The starting design was a 117-residue nanobody (VHH) with no reliably predicted way of sitting on its target, a RelE/ParE family toxin from a type II toxin-antitoxin system of Maricaulis (the sequence may represent a single domain). Structures and outcomes alike came from computation, not from any assay.

Target sequence: MSRPLVQQKAADADLLAAVDYYVLEAGEPVALRFVEAFGAACNHIAEWPETGSSRFGADLGLPGLRHWRIEGFPYAVFYIAHADQIDIWRVLHLGSDIPAWMIDP

Starting binder: QVQLQESGGGLVQPGGSLRLSCAASGSIFTFLIMGWYRQAPGKQRELVAAITSGGSPLYADSVKGRFTISRDNAKNTVYLQMNSLKPEDTAVYYCTALGSEYLRQYWGQGTQVTVSS

This is the structural model for those sequences.
């Protein structure tokens, strides 16, 4: 039984900015594939929340923080799975300064 | 429960136009992304258009210039204006929405579009 995904306002903004980025950089068809891949990542997280990498959690003092890569793109969905819900915290480019983005909401 | 209801499909001649509508009910939130998939017989479902809550439209190359997506956030409704229709546009068209609350894709039941002389 999957838990609800609760998306933070910062994650909403991250997603829309990434879509705009791909429209400008690579064109609408690539941005469309990004949207599709993002949806697939969220479906995976909802079903298999324990499979995400916990690489950044210790470095940031955020126990339980995991991420799952958006397939085909250098972005990942950052989340924390609680007993009754899964919090989607951010959608970040993996080449970015992940600690800086996570600390400065 | 969230339900997506498509309308506007039908039979049309090549070069003709149709306008699809999809209204979401059972939701009080604005979807971040709404869009349209299509699936022709024997083919995989393909995403042909999407539009963000801010109004930024996205199109597959196969429909760009012929299809126009729009949305009315107050009504939780997305529209697809299909012009210059070709036989290869024949498919079942599915409305889809990605909500911020549960971040899962919701699907409509589909509406048949047939382009034939």
């Amino acid at each position: 039984m999957s838990r609800p995904l609760v998306q933070q306002k910062a994650a909403d903004a991250d997603l829309l900015a990434a879509v705009d980025y791909y429209v400008l950089e690579a064109g609408e068809p690539v941005a469309l594939r990004f949207v599709e891949a993002f949806g697939a990542a969220c479906n995976h997280i909802a079903e298999w929340p324990e499979t995400g990498s916990s690489r950044f959690g210790a470095d940031l003092g955020l126990p339980g923080l995991r991420h799952w890569r958006i397939e085909g793109f250098p972005y990942a969905v950052f989340y924390i799975a609680h007993a009754d819900q899964i919090d989607i915290w951010r959608v970040l480019h993996l080449g970015s300064d992940i600690p800086a983005w996570m600390i400065d909401p | 429960q969230v339900q997506l209801q498509e309308s506007g499909g039908g039979l049309v001649q090549p070069g003709g136009s149709l306008r699809l509508s999809c209204a979401a009910s059972g939701s009080i939130f604005t979807f971040l992304i709404m869009g349209w998939y299509r699936q022709a017989p024997g083919k995989q479902r393909e995403l042909v258009a999407a539009i963000t809550s801010g109004g930024s439209p996205l199109y597959a190359d196969s429909v760009k210039g012929r299809f126009t997506i729009s949305r009315d956030n107050a009504k939780n409704t997305v529209y697809l204006q299909m012009n210059s229709l070709k036989p290869e546009d024949t498919a079942v068209y599915y409305c889809t929405a990605l909500g911020s609350e549960y971040l899962r894709q919701y699907w409509g039941q589909g509406t048949q579009v047939t382009v034939s002389s």

Residues are numbered sequentially along each chain, not by an antibody scheme. Each step was made on, and compared with, the best design so far, called the parent sequence.

Step 1 was L58I, in CDR2. When it was modeled, the complex with the target was destabilized. The substitution moved the side chain's branch point closer to the backbone, but neither version had a dependable placement, so no contact could explain the loss.

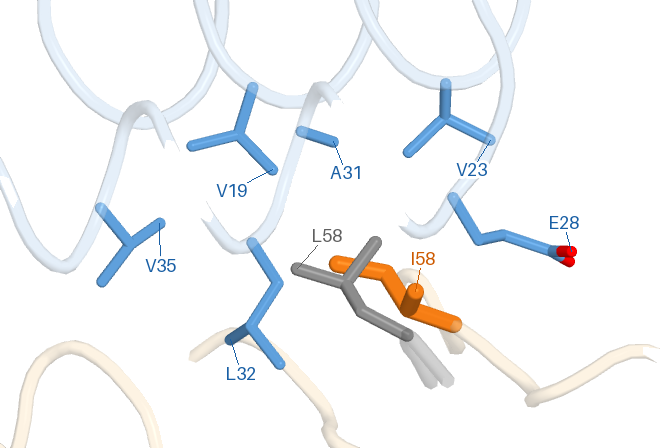
L58I near target Val19, Ala31 and Leu32, with the old side chain in gray, the new one in orange and target residues in blue. The close-ups each come from a single predicted structure, whose polar contacts are dashed; the text counts only contacts that most of the models share.

Step 2 made A50G, also in CDR2, and under this variant the predicted interaction was disfavored. Glycine removed a methyl group and allowed more backbone freedom. The binding arrangement remained uncertain, and so did the cause.

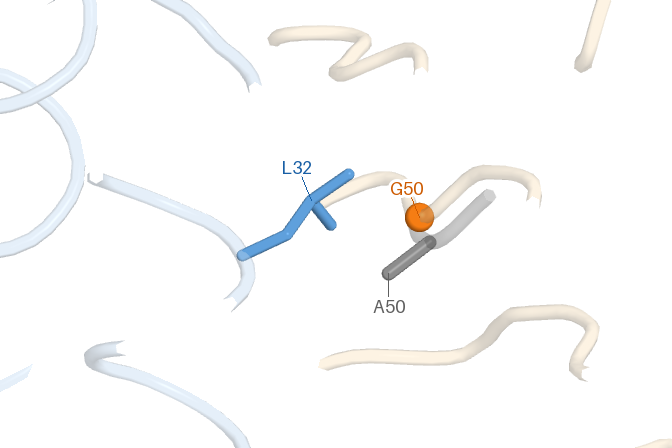
A50G with target Leu32.

Step 3 combined Y59M in CDR2 with S100L in CDR3, and the variant showed reduced binding in the prediction. Two hydroxyl-bearing side chains became nonpolar without settling the binder on the target, and their effects could not be separated. The starting design was still the parent sequence.

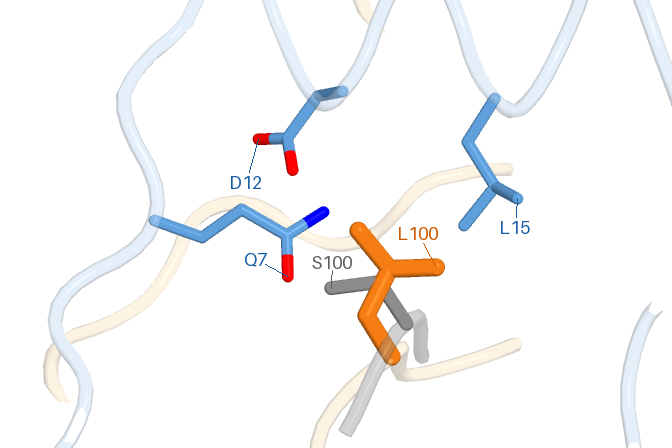
S100L with target Gln7, Asp12 and Leu15, the old binder superimposed on the new pose.

Step 4 placed G54R in CDR2, giving what was predicted to be a far better binder than the parent sequence. The complex now had a defined arrangement, in which Arg54 lay against target Leu16 and formed a salt bridge with target Asp20. These residues sit one helical turn apart, and a side chain with a polar tip, able to reach both, plausibly helped locate the loop. G54R was carried forward.

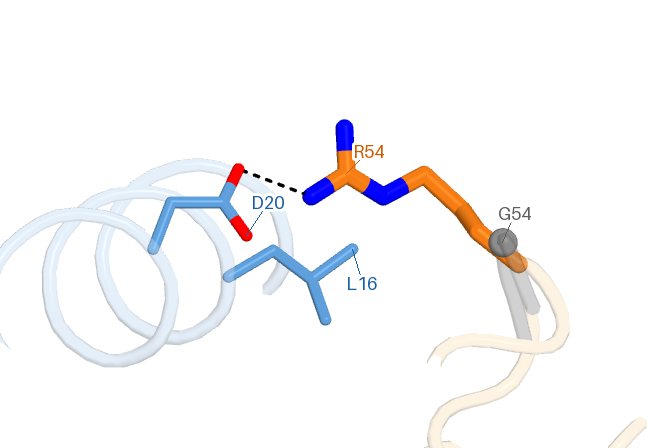
G54R with target Leu16 and Asp20.

Step 5 introduced R54A, which lowered the predicted affinity. Alanine lost both the Leu16 contact and the salt bridge to Asp20, and held no other part of the target consistently. A methyl group was apparently too little for this site, and Arg54 stayed.

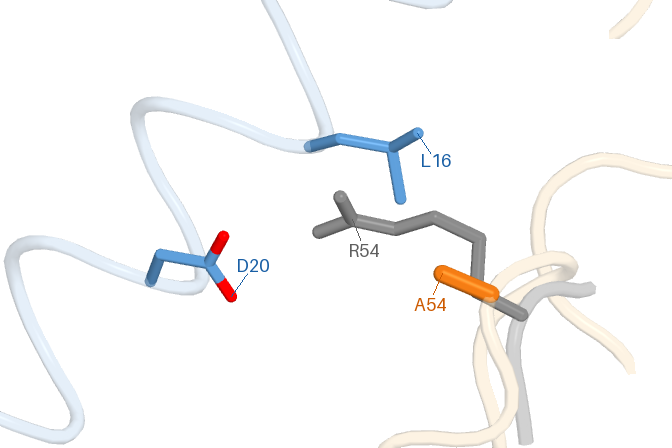
R54A with target Leu16 and Asp20.

Step 6 evaluated Y59H in CDR2 together with E101G in CDR3, and this binder was computed to bind far more strongly than the parent sequence. Tyr59 had only grazed target Glu28, Pro29 and Leu32, whereas His59 made two kinds of hydrogen bond to Glu28, one involving backbone. Glu101 had lacked a lasting partner, but Gly101 paired its backbone with that of Gln7, in a target strand.

Nearby, binder Ser100 gained a hydrogen bond to target Asp12, while binder Leu103 left target Ile88. New polar attachments in two loops offered a reasonable explanation, although neither substitution could be credited alone. Both entered the parent sequence.

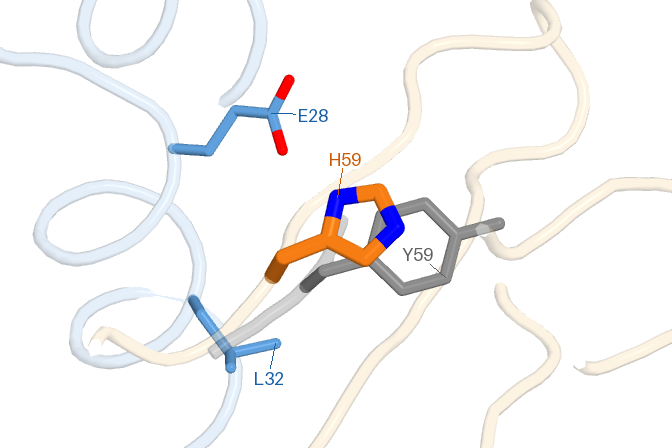
Y59H with target Glu28 and Leu32.

Step 7 paired T52F with P57H in CDR2. When they were modeled, the complex was greatly destabilized. Thr52 had rested on target Leu16 and Val19; the larger Phe52 kept Val19 but exchanged Leu16 for Glu28, Ala31 and Leu32. His57, like the proline before it, only brushed target Glu28.

The whole binder shifted. Its Ser56 switched hydrogen-bond partners from target Asp20 to Glu28, its Ile33 gained target Leu32, and its Leu58 gained Glu28. Meanwhile, binder Leu32 lost target Asp12 and binder Leu47 lost target Glu36. The new contacts evidently did not make up for the old fit, though either substitution could have caused the shift.

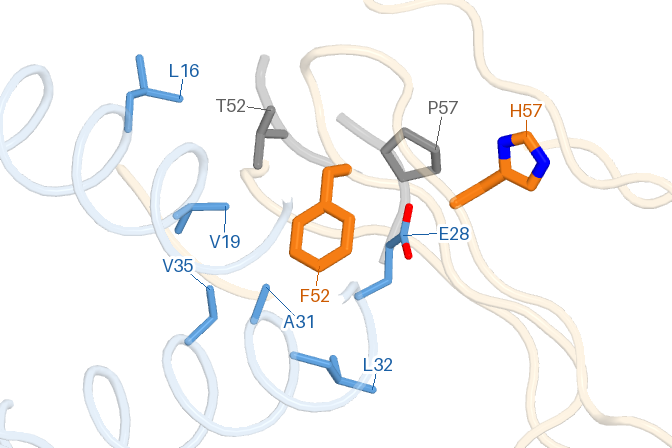
T52F and P57H with target Leu16, Val19, Glu28, Ala31 and Leu32.

Step 8 made R54Y and G101L, and under this variant the predicted interaction was disfavored. Tyr54 still lay on target Leu16 but gave up the salt bridge to Asp20. Leu101 kept the backbone bond to target Gln7, which therefore did not require glycine. The cost could have come from the change beside Asp20, the added bulk in CDR3, or both.

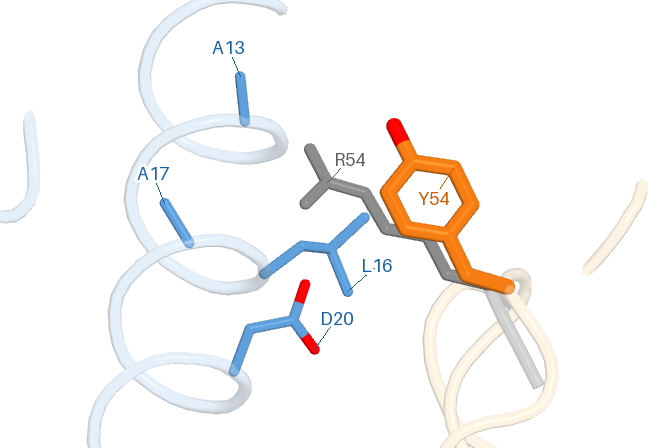
R54Y with target Ala13, Leu16, Ala17 and Asp20.

Step 9 was R54N, and the variant showed essentially unchanged binding in the prediction. Asn54 made only glancing contact with target Leu16 and Asp20, so the salt bridge was not indispensable. Considered alongside alanine, this suggested that a polar group near Asp20 could suffice without a charge. The tie left Arg54 in place.

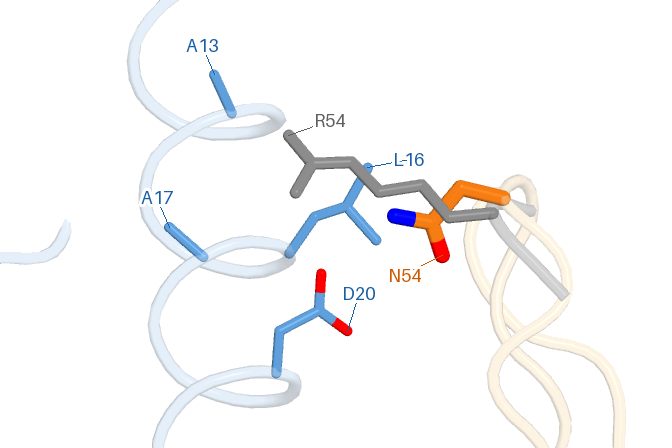
R54N with target Ala13, Leu16, Ala17 and Asp20.

Step 10 placed L103V in CDR3, giving a binder predicted to be on par with the parent sequence. Leu103 had paired its backbone with target Leu5 and nestled among Leu5, Gln7, Phe38 and Cys42. The shorter valine kept everything except Phe38, a contact this position could apparently spare. Leucine was retained.

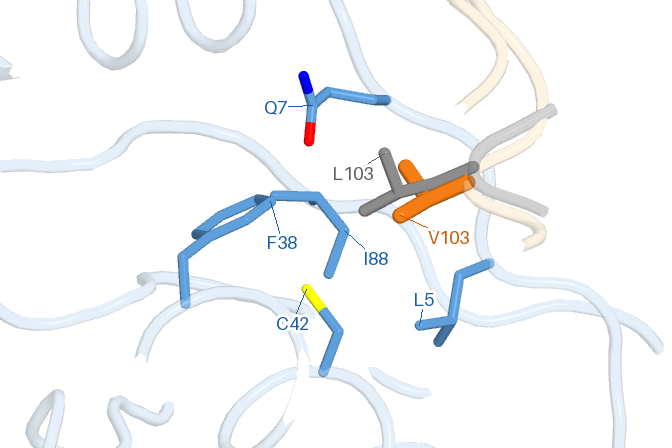
L103V with target Leu5, Gln7, Phe38, Cys42 and Ile88.

Step 11 introduced L98V into CDR3, which lowered the predicted affinity. Leu98 had reached target Phe38, whereas valine found no regular partner. The same shortening tolerated at position 103 was costly here, perhaps because it removed this residue's only hold on the target.

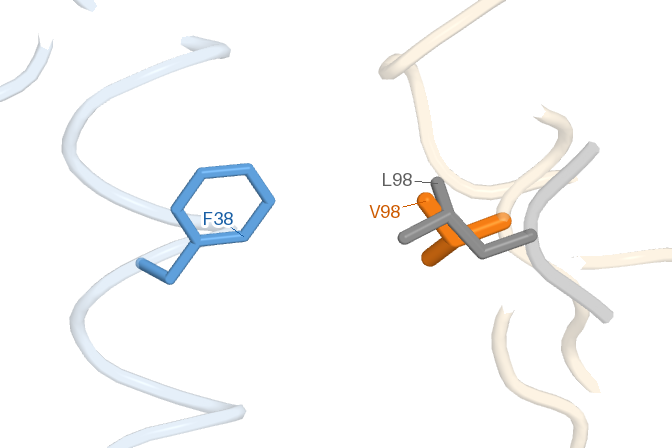
L98V with target Phe38.

Step 12 evaluated S56T with L103I, and this binder was expected to bind about as strongly as the parent sequence. Threonine preserved the hydroxyl group and Ser56's hydrogen bond to target Asp20. Ile103 behaved like valine, losing target Phe38 but keeping the backbone bond to Leu5 and the remaining packing. The pair seemed to conserve the chemistry that mattered, but was not adopted.

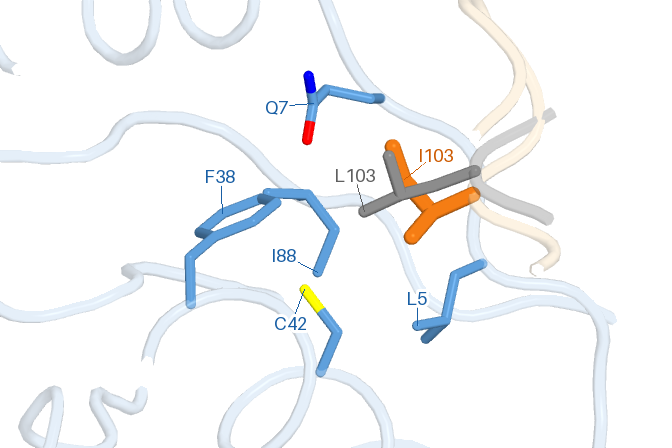
L103I with target Leu5, Gln7, Phe38, Cys42 and Ile88.

Step 13 was P57Y, and when it was modeled the complex was destabilized. Pro57 had skimmed target Glu28, and tyrosine added only a faint contact with target Val23. The contacts did not explain the loss. Proline may have helped shape CDR2, an idea consistent with step 7, where it was also replaced.

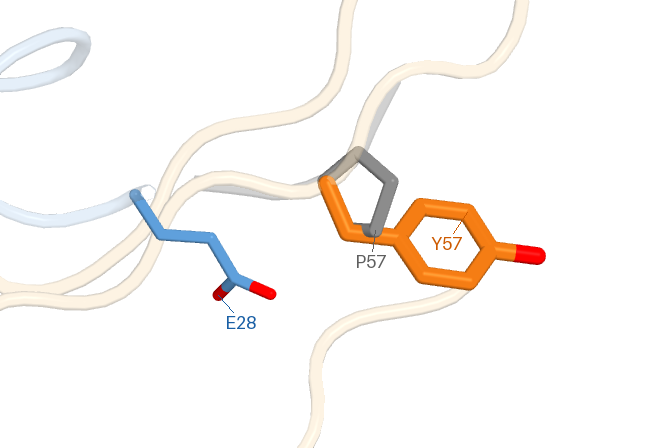
P57Y with target Glu28.

Step 14 made I33L in CDR1, and under this variant the predicted interaction was practically unaffected. Both isomers lay against target Val35, suggesting that either aliphatic shape suited this nonpolar spot. Binder Leu103 lost target Phe38 and Cys42 without an evident penalty. Ile33 remained.

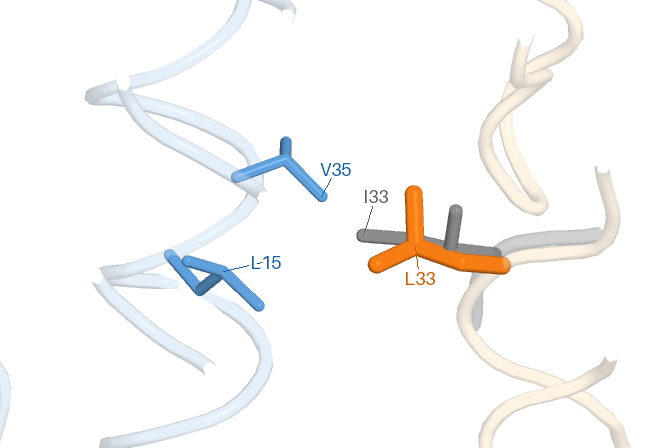
I33L with target Leu15 and Val35.

Step 15 returned to L58I, now on the current parent sequence, and the variant showed sharply reduced binding in the prediction. Leu58 had fitted against target Val19, Ala31 and Leu32. Isoleucine kept the latter two but traded Val19 for Val23 and Glu28. Since the isomers are similarly hydrophobic, shape was the likely issue: branching next to the backbone may fit this patch poorly. That would also agree with step 1.

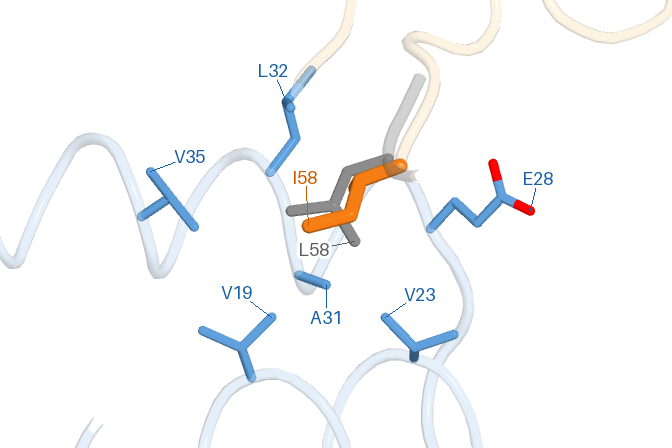
L58I with target Val19, Val23, Glu28, Ala31 and Leu32.

Step 16 placed L32N in CDR1, giving what was predicted to be a poorer binder than the parent sequence. Binder Leu32 had leaned on target Asp12, and asparagine turned that contact into a hydrogen bond. In CDR3, however, Gly101 lost its backbone bond to target Gln7 and Tyr102 lost target Val6, while Leu103 gained target Ile88. The leucine may have helped support CDR3 along the target strand.

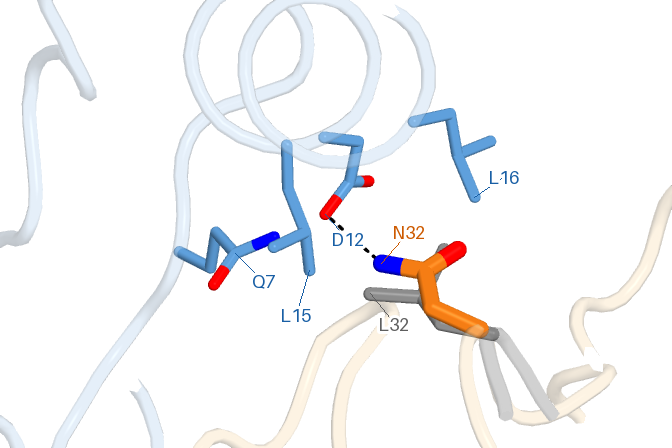
L32N with target Gln7, Asp12, Leu15 and Leu16.

Step 17 introduced S56H, which lowered the predicted affinity. Histidine still formed a hydrogen bond to target Asp20, so no lost contact accounted for the result. Given the tolerance for threonine, the ring may simply have been less comfortable here than a compact hydroxyl-bearing side chain.

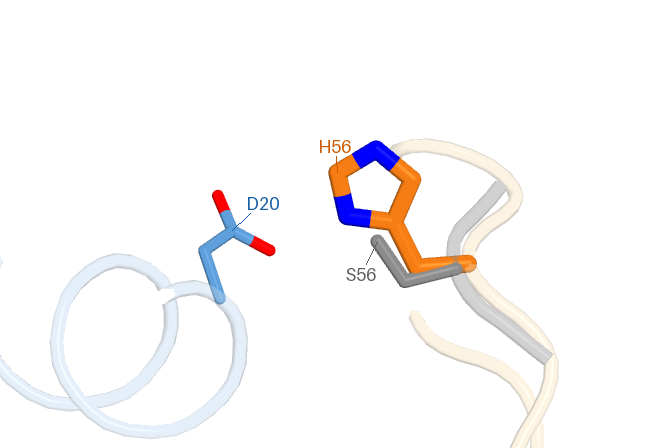
S56H with target Asp20.

Step 18 evaluated G99S in CDR3, and this binder was computed to bind more strongly than the parent sequence. Neither glycine nor serine engaged the target consistently, and neighboring Ser100 lost its hydrogen bond to target Asp12. The contacts thus did not explain the gain, though serine may have restrained the loop in a useful shape. G99S was carried forward.

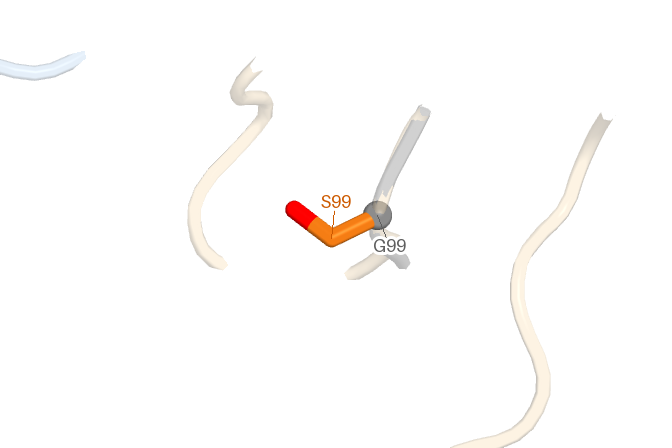
G99S, with no target residue close enough to be drawn.

Step 19 combined S56D with L103F, and when they were modeled the complex was destabilized. Asp56 replaced the hydrogen bond to target Asp20 with a close approach of two negative charges. Phe103 kept touching target Leu5 and Cys42 and added Gly39, but lost Gln7, Phe38 and the backbone bond to Leu5.

Elsewhere, binder Ile33 and Thr52 lost target Val35 and Val19, respectively. Binder Leu32 gained target Leu16, Leu58 gained target Glu28, and Ser100 regained its bond to target Asp12. Charge repulsion and disrupted strand pairing were both plausible causes, and this step could not distinguish them.

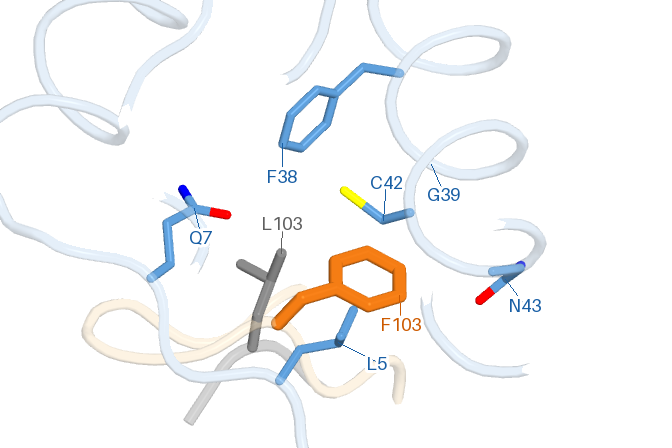
L103F with target Leu5, Gln7, Phe38, Gly39 and Cys42.

The best design overall came from step 18 and carried G54R, Y59H, G99S and E101G. It was predicted to bind far better than the starting design, with a confidently modeled interface.

Final binder: QVQLQESGGGLVQPGGSLRLSCAASGSIFTFLIMGWYRQAPGKQRELVAAITSRGSPLHADSVKGRFTISRDNAKNTVYLQMNSLKPEDTAVYYCTALSSGYLRQYWGQGTQVTVSS

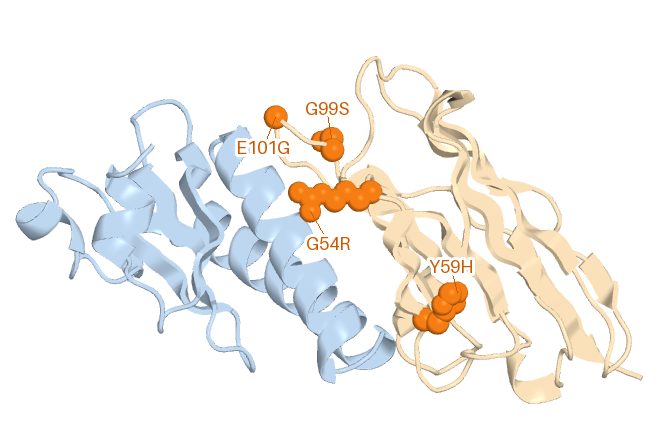
The whole final complex, with the target in pale blue, the binder in pale orange and side chains that differ from the start as orange spheres.

Taken together, the predictions favored a binder that covered the target's helical surface with CDR2 and followed its strand with CDR3. In CDR2, they favored arginine or asparagine at position 54 beside target Leu16 and Asp20, and a small hydroxyl-bearing residue at 56 bonded to Asp20. They also favored leucine at 58 on target Val19, Ala31 and Leu32, with Thr52 and Pro57 preserved and His59 bonded to target Glu28.

In CDR3, the favored arrangement paired the backbones of Gly101 and an aliphatic residue at 103 with target Gln7 and Leu5, while Tyr102 covered target Pro4 and Val6. Serine was preferred to glycine at 99, and leucine to valine at 98. CDR1 supplied Leu32 against target Asp12 and isoleucine or leucine at 33 against target Val35. Framework Tyr37 bonded to target Glu36, Leu47 met target Leu32 and Glu36, and Asp61 met target Pro29, although none of these three was varied.

The predictions argued against alanine at binder position 54, histidine at 56, tyrosine at 57, asparagine at 32 and especially isoleucine at 58. With less certainty, because they appeared only in pairs, they also discouraged an acid at 56 facing target Asp20 and a bulky aromatic ring at 52 or 103.